A binder for this site must cover a chemically mixed surface, where nonpolar side chains lie among polar and charged ones across helix and strand. Hiding the nonpolar groups from water is favorable, but each polar group buried with them needs a new partner. The target is a BolA family transcriptional regulator from Alphaproteobacteria, possibly a single domain of it, and the binder is a 117-residue nanobody.

Target sequence: MCDGADIMVSIIKIDNKLRSAFHPDYLEVSDDSLAHKGHLNYKQGTVTHIKIKIKSSSFKDKTKISMHQLIYKTLAEEIKMGLHAISIEADE

Starting nanobody: QVQLQESGGGLVQPGGSLRLSCAASGSLDNLILFGWYRQAPGKQREPVAISFTFEDPYYAEPVKGRFTISRDNAQNKVYLQMNSLKPEDTAVYYCWLELVEEEEPSWGQGTQVTVSS

Modelled complex:
Amino acid sequence: MCDGADIMVSIIKIDNKLRSAFHPDYLEVSDDSLAHKGHLNYKQGTVTHIKIKIKSSSFKDKTKISMHQLIYKTLAEEIKMGLHAISIEADE
Amino acid sequence: QVQLQESGGGLVQPGGSLRLSCAASGSLDNLILFGWYRQAPGKQREPVAISFTFEDPYYAEPVKGRFTISRDNAQNKVYLQMNSLKPEDTAVYYCWLELVEEEEPSWGQGTQVTVSS
Repeated sequence: MCDGADIMVSIIKIDNKLRSAFHPDYLEVSDDSLAHKGHLNYKQGTVTHIKIKIKSSSFKDKTKISMHQLIYKTLAEEIKMGLHAISIEADE
Repeated sequence: QVQLQESGGGLVQPGGSLRLSCAASGSLDNLILFGWYRQAPGKQREPVAISFTFEDPYYAEPVKGRFTISRDNAQNKVYLQMNSLKPEDTAVYYCWLELVEEEEPSWGQGTQVTVSS
């Protein structure tokens, strides 16, 4: 069960949330927080920059705006905790 | 709830330019999407320009190459530069943005843009 997730952003939690929300045919979530690799706590660090590649029938007939809104709302907790640079490649 | 106030609309001749501004009453630190919509009389509100933070902005096809969206986080403002204006651009223009902690986007009250010879 989740422990400490309220204080830290993790790739595993993000991946799980996206799969639960969109049931994708393809999902890749990459940590792109290279600007933070010099900090001493990257062993305990939080993810601030990610790239998402996702293909899901949930995006059929959706506009790019709508797809972004859905993904951002799914990750609202993580954004509030410091996730702020999200690059999205979304397709049906 | 953040409050939004547009300015910069008005009457302009075809081929002219206007710069719309949208002032937010609070911090834009948790901003996830922002942009401009417009509504011509008798039509539905439609997106004109949308910023996707770390991707190229969306522009509606009729305005590509003529309109530019930008923002100034230090002053909590969003802008729309409109060049080469056409009568078809006549509409009420609405600033909108979505903060991650809000369940719905925030909207301004709108500013009238009229392009007429």

Every structure and outcome here comes from computer prediction, not from experiment. Residues are numbered sequentially along each chain, not by an antibody scheme. Mutations are always in the nanobody, and each variant is built on and compared with the current lead, initially the starting design.

What does F52W in CDR2 do?

Prediction: The variant ranks worse. F52 lies against target K64, I65 and H68, whereas with tryptophan the complex cannot be modelled reliably. The larger ring system may not fit this helical surface. The starting design remains the current lead.

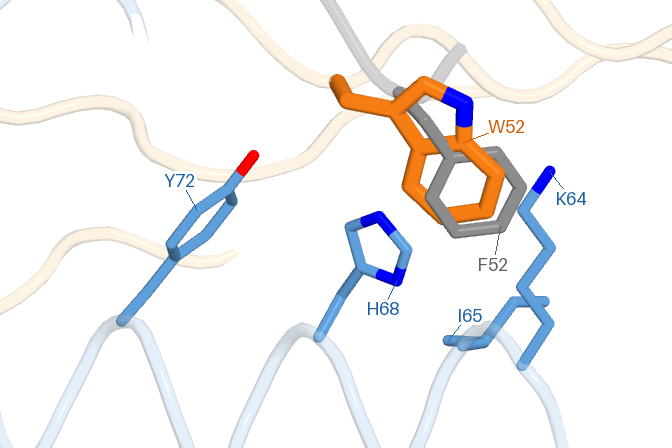
F52W is shown with target K64, I65, H68 and Y72, with the old side chain gray, the new one orange and target residues blue. Here and below, any dashes link polar atoms that lie close in one sampled model; the description keeps to bonds found in a majority of the models.

How does T53V+F54L in CDR2 fare?

Prediction: Computed binding goes up, and this becomes the current lead. F54 rested only on target A85. L54 nestles among target Y72, I79, L83, H84, A85 and I86, and its backbone hydrogen-bonds to Y72 and the I86 backbone. Nanobody F52 gains target Q69 and Y72, while nanobody E55 loses its salt bridge to target K64. Position 53 stays peripheral, so the leucine is the likelier cause, though the mutations are not separated.

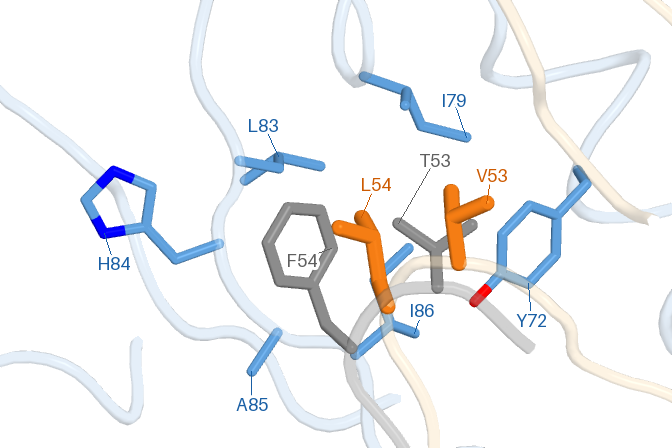
T53V+F54L is shown with target Y72, I79, L83, H84, A85 and I86, the old binder laid onto the new pose.

What follows from L54N in CDR2?

Prediction: Predicted affinity falls. Asparagine only grazes target A85 and I86, and the backbone hydrogen bonds disappear. It resembles leucine in outline, but its polar amide probably suits this largely nonpolar pocket poorly. The salt bridge from nanobody E55 to target K64 returns without making up the loss. L54 stays.

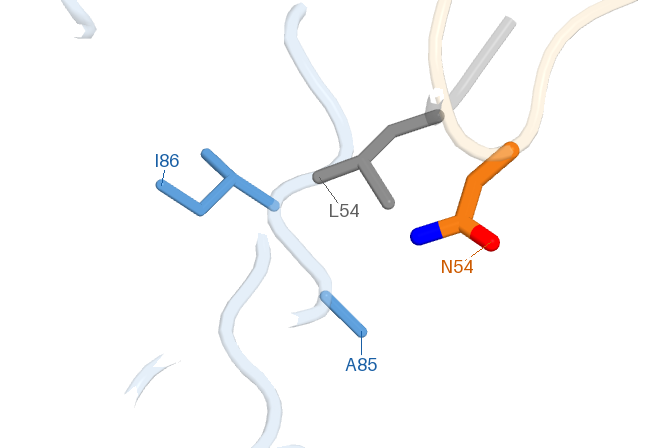
L54N is shown with target A85 and I86, the old binder laid onto the new pose.

What about L54F+E102S, in CDR2 and CDR3?

Prediction: The pair underperforms in silico and is dropped. F54 again reaches only target A85, while S102 keeps the backbone hydrogen bond that E102 made to target K73. This points to position 54, and suggests that V53 does not let phenylalanine fill the pocket, although a cost from E102S cannot be excluded.

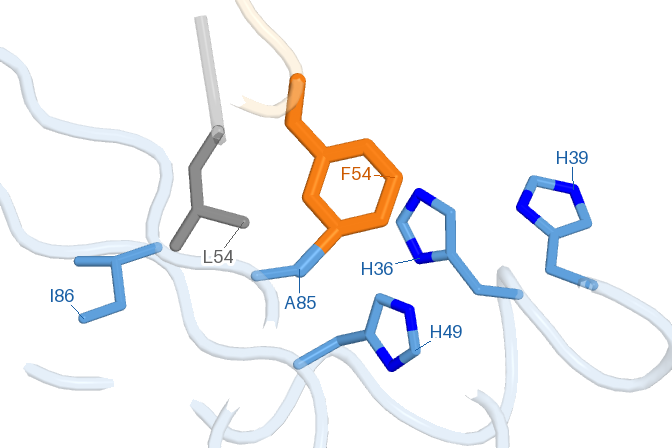
L54F is shown with target H36, H39, H49, A85 and I86, the old binder laid onto the new pose.

How does W96Q, at the base of CDR3, compare?

Prediction: It ranks better and becomes the current lead. Tryptophan only brushes target I65 and Q69, and glutamine only brushes Q69. A smaller polar residue may be easier to accommodate at this edge, but the contacts do not explain the gain.

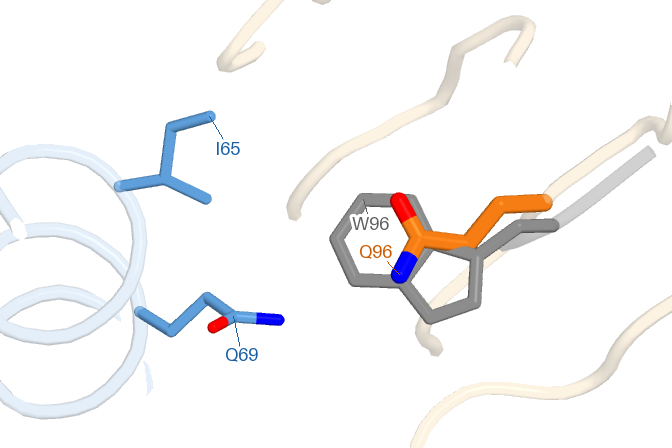
W96Q is shown with target I65 and Q69.

What is the effect of E55F in CDR2?

Prediction: The predicted effect is strongly negative. E55 hydrogen-bonds to target H68 and Y72 and lies against that tyrosine. With phenylalanine, no dependable arrangement emerges. Its ring cannot replace the carboxylate's hydrogen bonds, a plausible reason for the drop. E55 is retained.

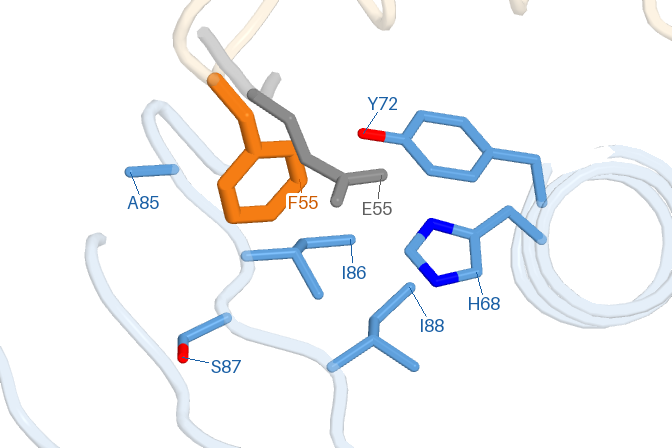
E55F is shown with target H68, Y72, A85, I86, S87 and I88, the variant laid onto the earlier design's pose.

Where does L54Q in CDR2 rank?

Prediction: It ranks far worse and is set aside. Leucine's close fit between target Y72, I79 and the stretch from L83 to I86 gives way to an uncertain placement of the binder. As with asparagine, burying an amide here is probably costly.

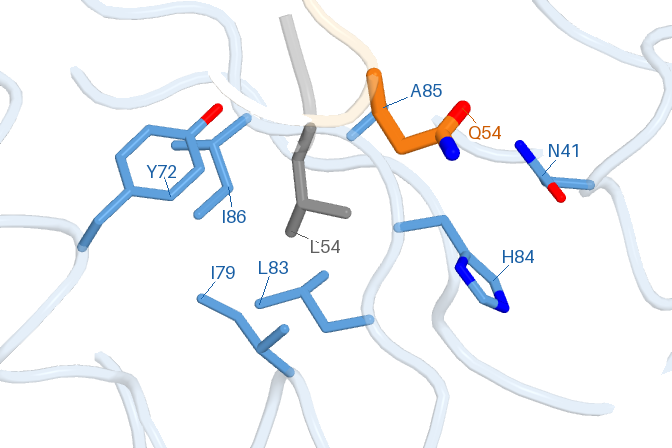
L54Q is shown with target N41, Y72, I79, L83, H84, A85 and I86.

What happens with L54W in CDR2?

Prediction: Computed binding goes down sharply, so L54 stays. The model finds no convincing complex. Tryptophan offers ample nonpolar surface, but is probably too broad and rigid for the space leucine occupies between target Y72 and I86.

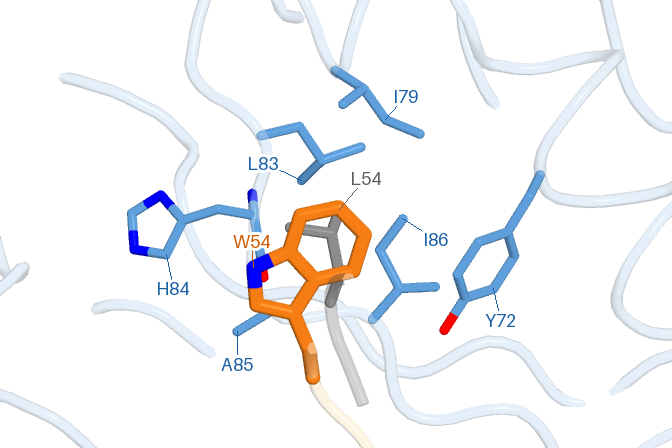
L54W is shown with target Y72, I79, L83, H84, A85 and I86.

What does I32L in CDR1 bring?

Prediction: Predicted affinity rises, and the variant takes over as the current lead. I32 touches target Y72 and K73, whereas L32 keeps Y72 and trades K73 for A76 and I79. Moving the branch one carbon outward seems to bring the side chain onto a more nonpolar patch. The gain comes despite a lost hydrogen bond between nanobody E98 and target Q69.

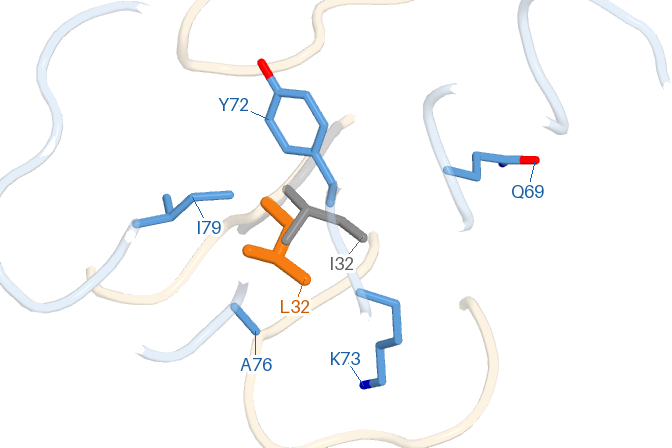
I32L is shown with target Q69, Y72, K73, A76 and I79.

How does F52L in CDR2 perform?

Prediction: It underperforms badly in silico, and F52 is kept. Both side chains meet target I65, H68, Q69 and Y72, and at I65 nanobody I50 replaces P47 as a neighbor. These contacts alone do not explain so large a loss. Taken with F52W, it suggests that a single flat ring covers this surface better than a larger or an aliphatic group.

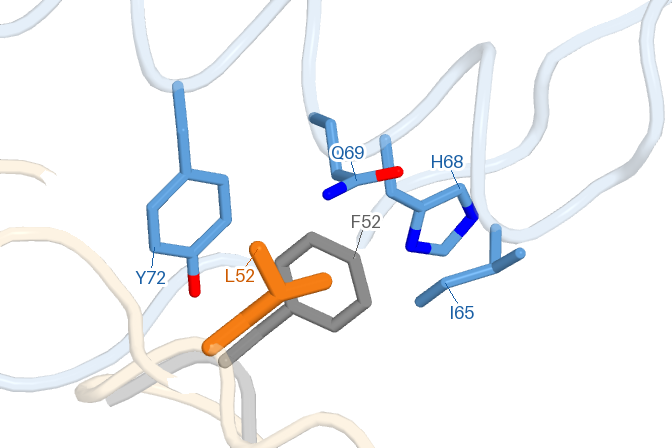
F52L is shown with target I65, H68, Q69 and Y72.

What comes of L54I+E101Y, in CDR2 and CDR3?

Prediction: The pair ranks far worse and is not carried forward. L54 fills the pocket beside target I79 and I86, while E101 only skims target K80. The variant yields no trustworthy structure. Position 54 is the natural suspect, but this variant cannot apportion the blame.

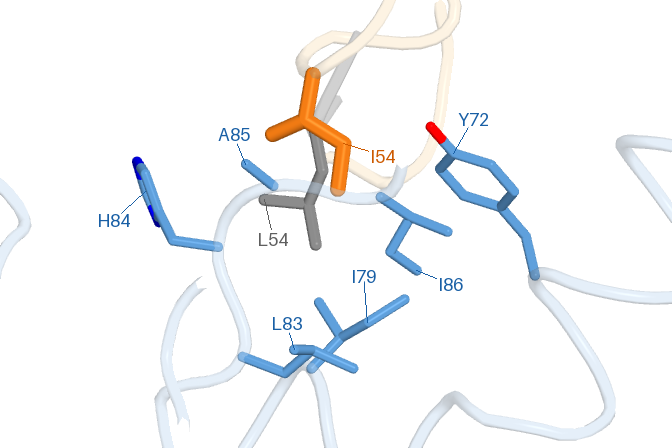
L54I is shown with target Y72, I79, L83, H84, A85 and I86.

What does L54R+V100Y do across CDR2 and CDR3?

Prediction: Predicted affinity falls steeply, and the current lead stands. R54 keeps most of leucine's neighbors and hydrogen-bonds to the backbone of target I79 and L83, but loses the backbone pairing with I86. Y100 adds target E77 to valine's A76 and K80, and nanobody L32 loses target Y72. Burying a charge may cost more than the new bonds repay, though the tyrosine could also contribute.

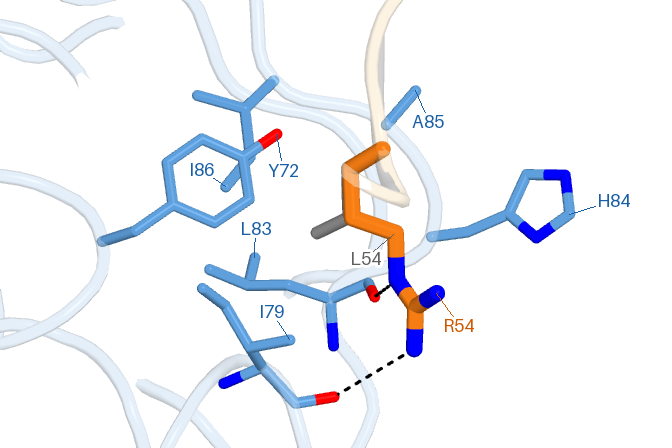
L54R is shown with target Y72, I79, L83, H84, A85 and I86.

What is the effect of E102D in CDR3?

Prediction: The predicted effect is neutral, and E102 stays. Its backbone hydrogen bond to target K73 disappears, and aspartate makes no lasting contact. That bond apparently contributes little.

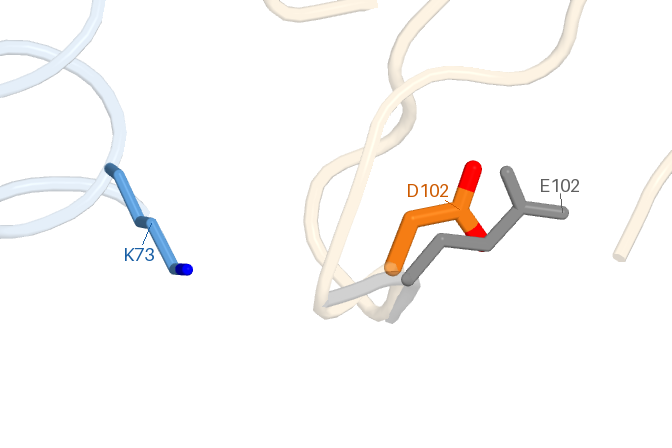
E102D is shown with target K73.

How does L33I in CDR1 compare?

Prediction: It ranks about the same and is not adopted. I33 adds target Y72 to leucine's contact with Q69, and nanobody Y37 and E98 gain hydrogen bonds to Q69. However, nanobody L32 and L54 no longer lie snugly against Y72, so gains and losses may cancel.

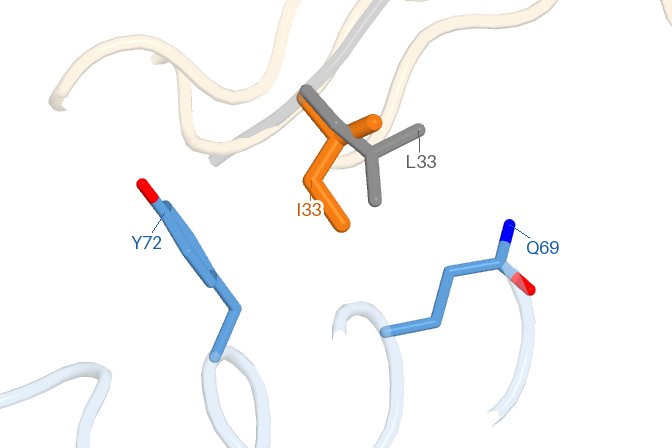
L33I is shown with target Q69 and Y72.

What does L54I in CDR2 do on its own?

Prediction: Computed binding drops a long way, and L54 is retained. The binder again has no well-defined position, so this mutation suffices for a large loss without E101Y. Isoleucine matches leucine in size and nonpolar character but branches next to the backbone. That shape may hinder both entry into the pocket and backbone pairing with target I86.

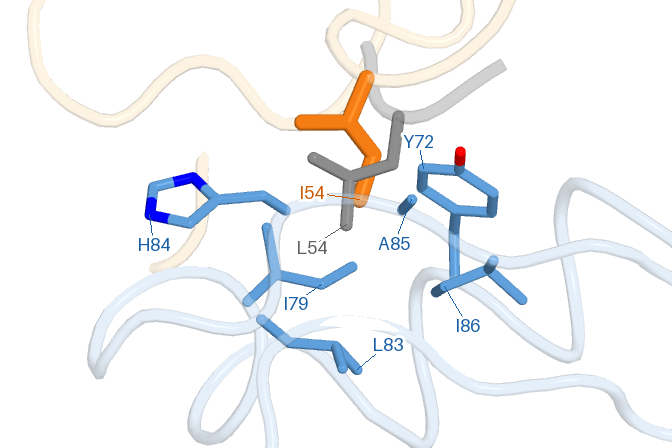
L54I is shown with target Y72, I79, L83, H84, A85 and I86.

What follows from V100I in CDR3?

Prediction: Predicted affinity is essentially unchanged, so V100 stays. Both residues rest on target A76 and K80, and the extra carbon finds no new partner.

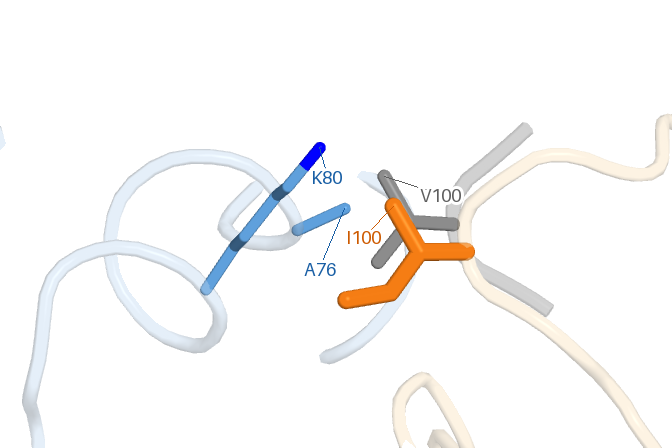
V100I is shown with target A76 and K80.

The best design overall carries I32L+T53V+F54L+W96Q. It ranks far better than the start in silico, with a moderately confident predicted interface.

Final nanobody: QVQLQESGGGLVQPGGSLRLSCAASGSLDNLLLFGWYRQAPGKQREPVAISFVLEDPYYAEPVKGRFTISRDNAQNKVYLQMNSLKPEDTAVYYCQLELVEEEEPSWGQGTQVTVSS

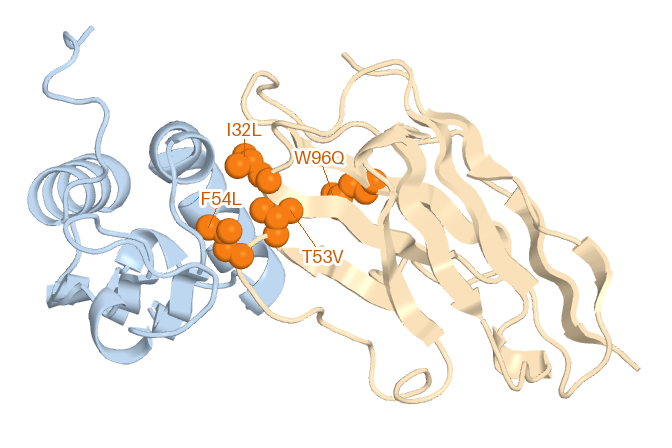
The whole final complex is shown with the target pale blue, the binder pale orange and side chains that differ from the start as orange spheres.

Against this target, the predictions favor an interface centered on CDR2. Nanobody position 54 wants leucine, seated among target Y72, I79 and L83 to I86, with its backbone paired to I86. Position 52 prefers phenylalanine across target I65, H68, Q69 and Y72, and position 55 favors glutamate, which hydrogen-bonds to H68 and Y72, over phenylalanine. In CDR1, leucine at 32 extends the nonpolar cover to target A76 and I79.

The edges are more forgiving. Leucine or isoleucine serves at nanobody position 33, valine or isoleucine at 100, and either acidic residue at 102, while glutamine is preferred to tryptophan at 96. The predictions argue against amides, aromatics, isoleucine and probably arginine at 54, tryptophan or leucine at 52, and phenylalanine at 55. At the core, they reward the particular shape of a side chain as well as its chemistry.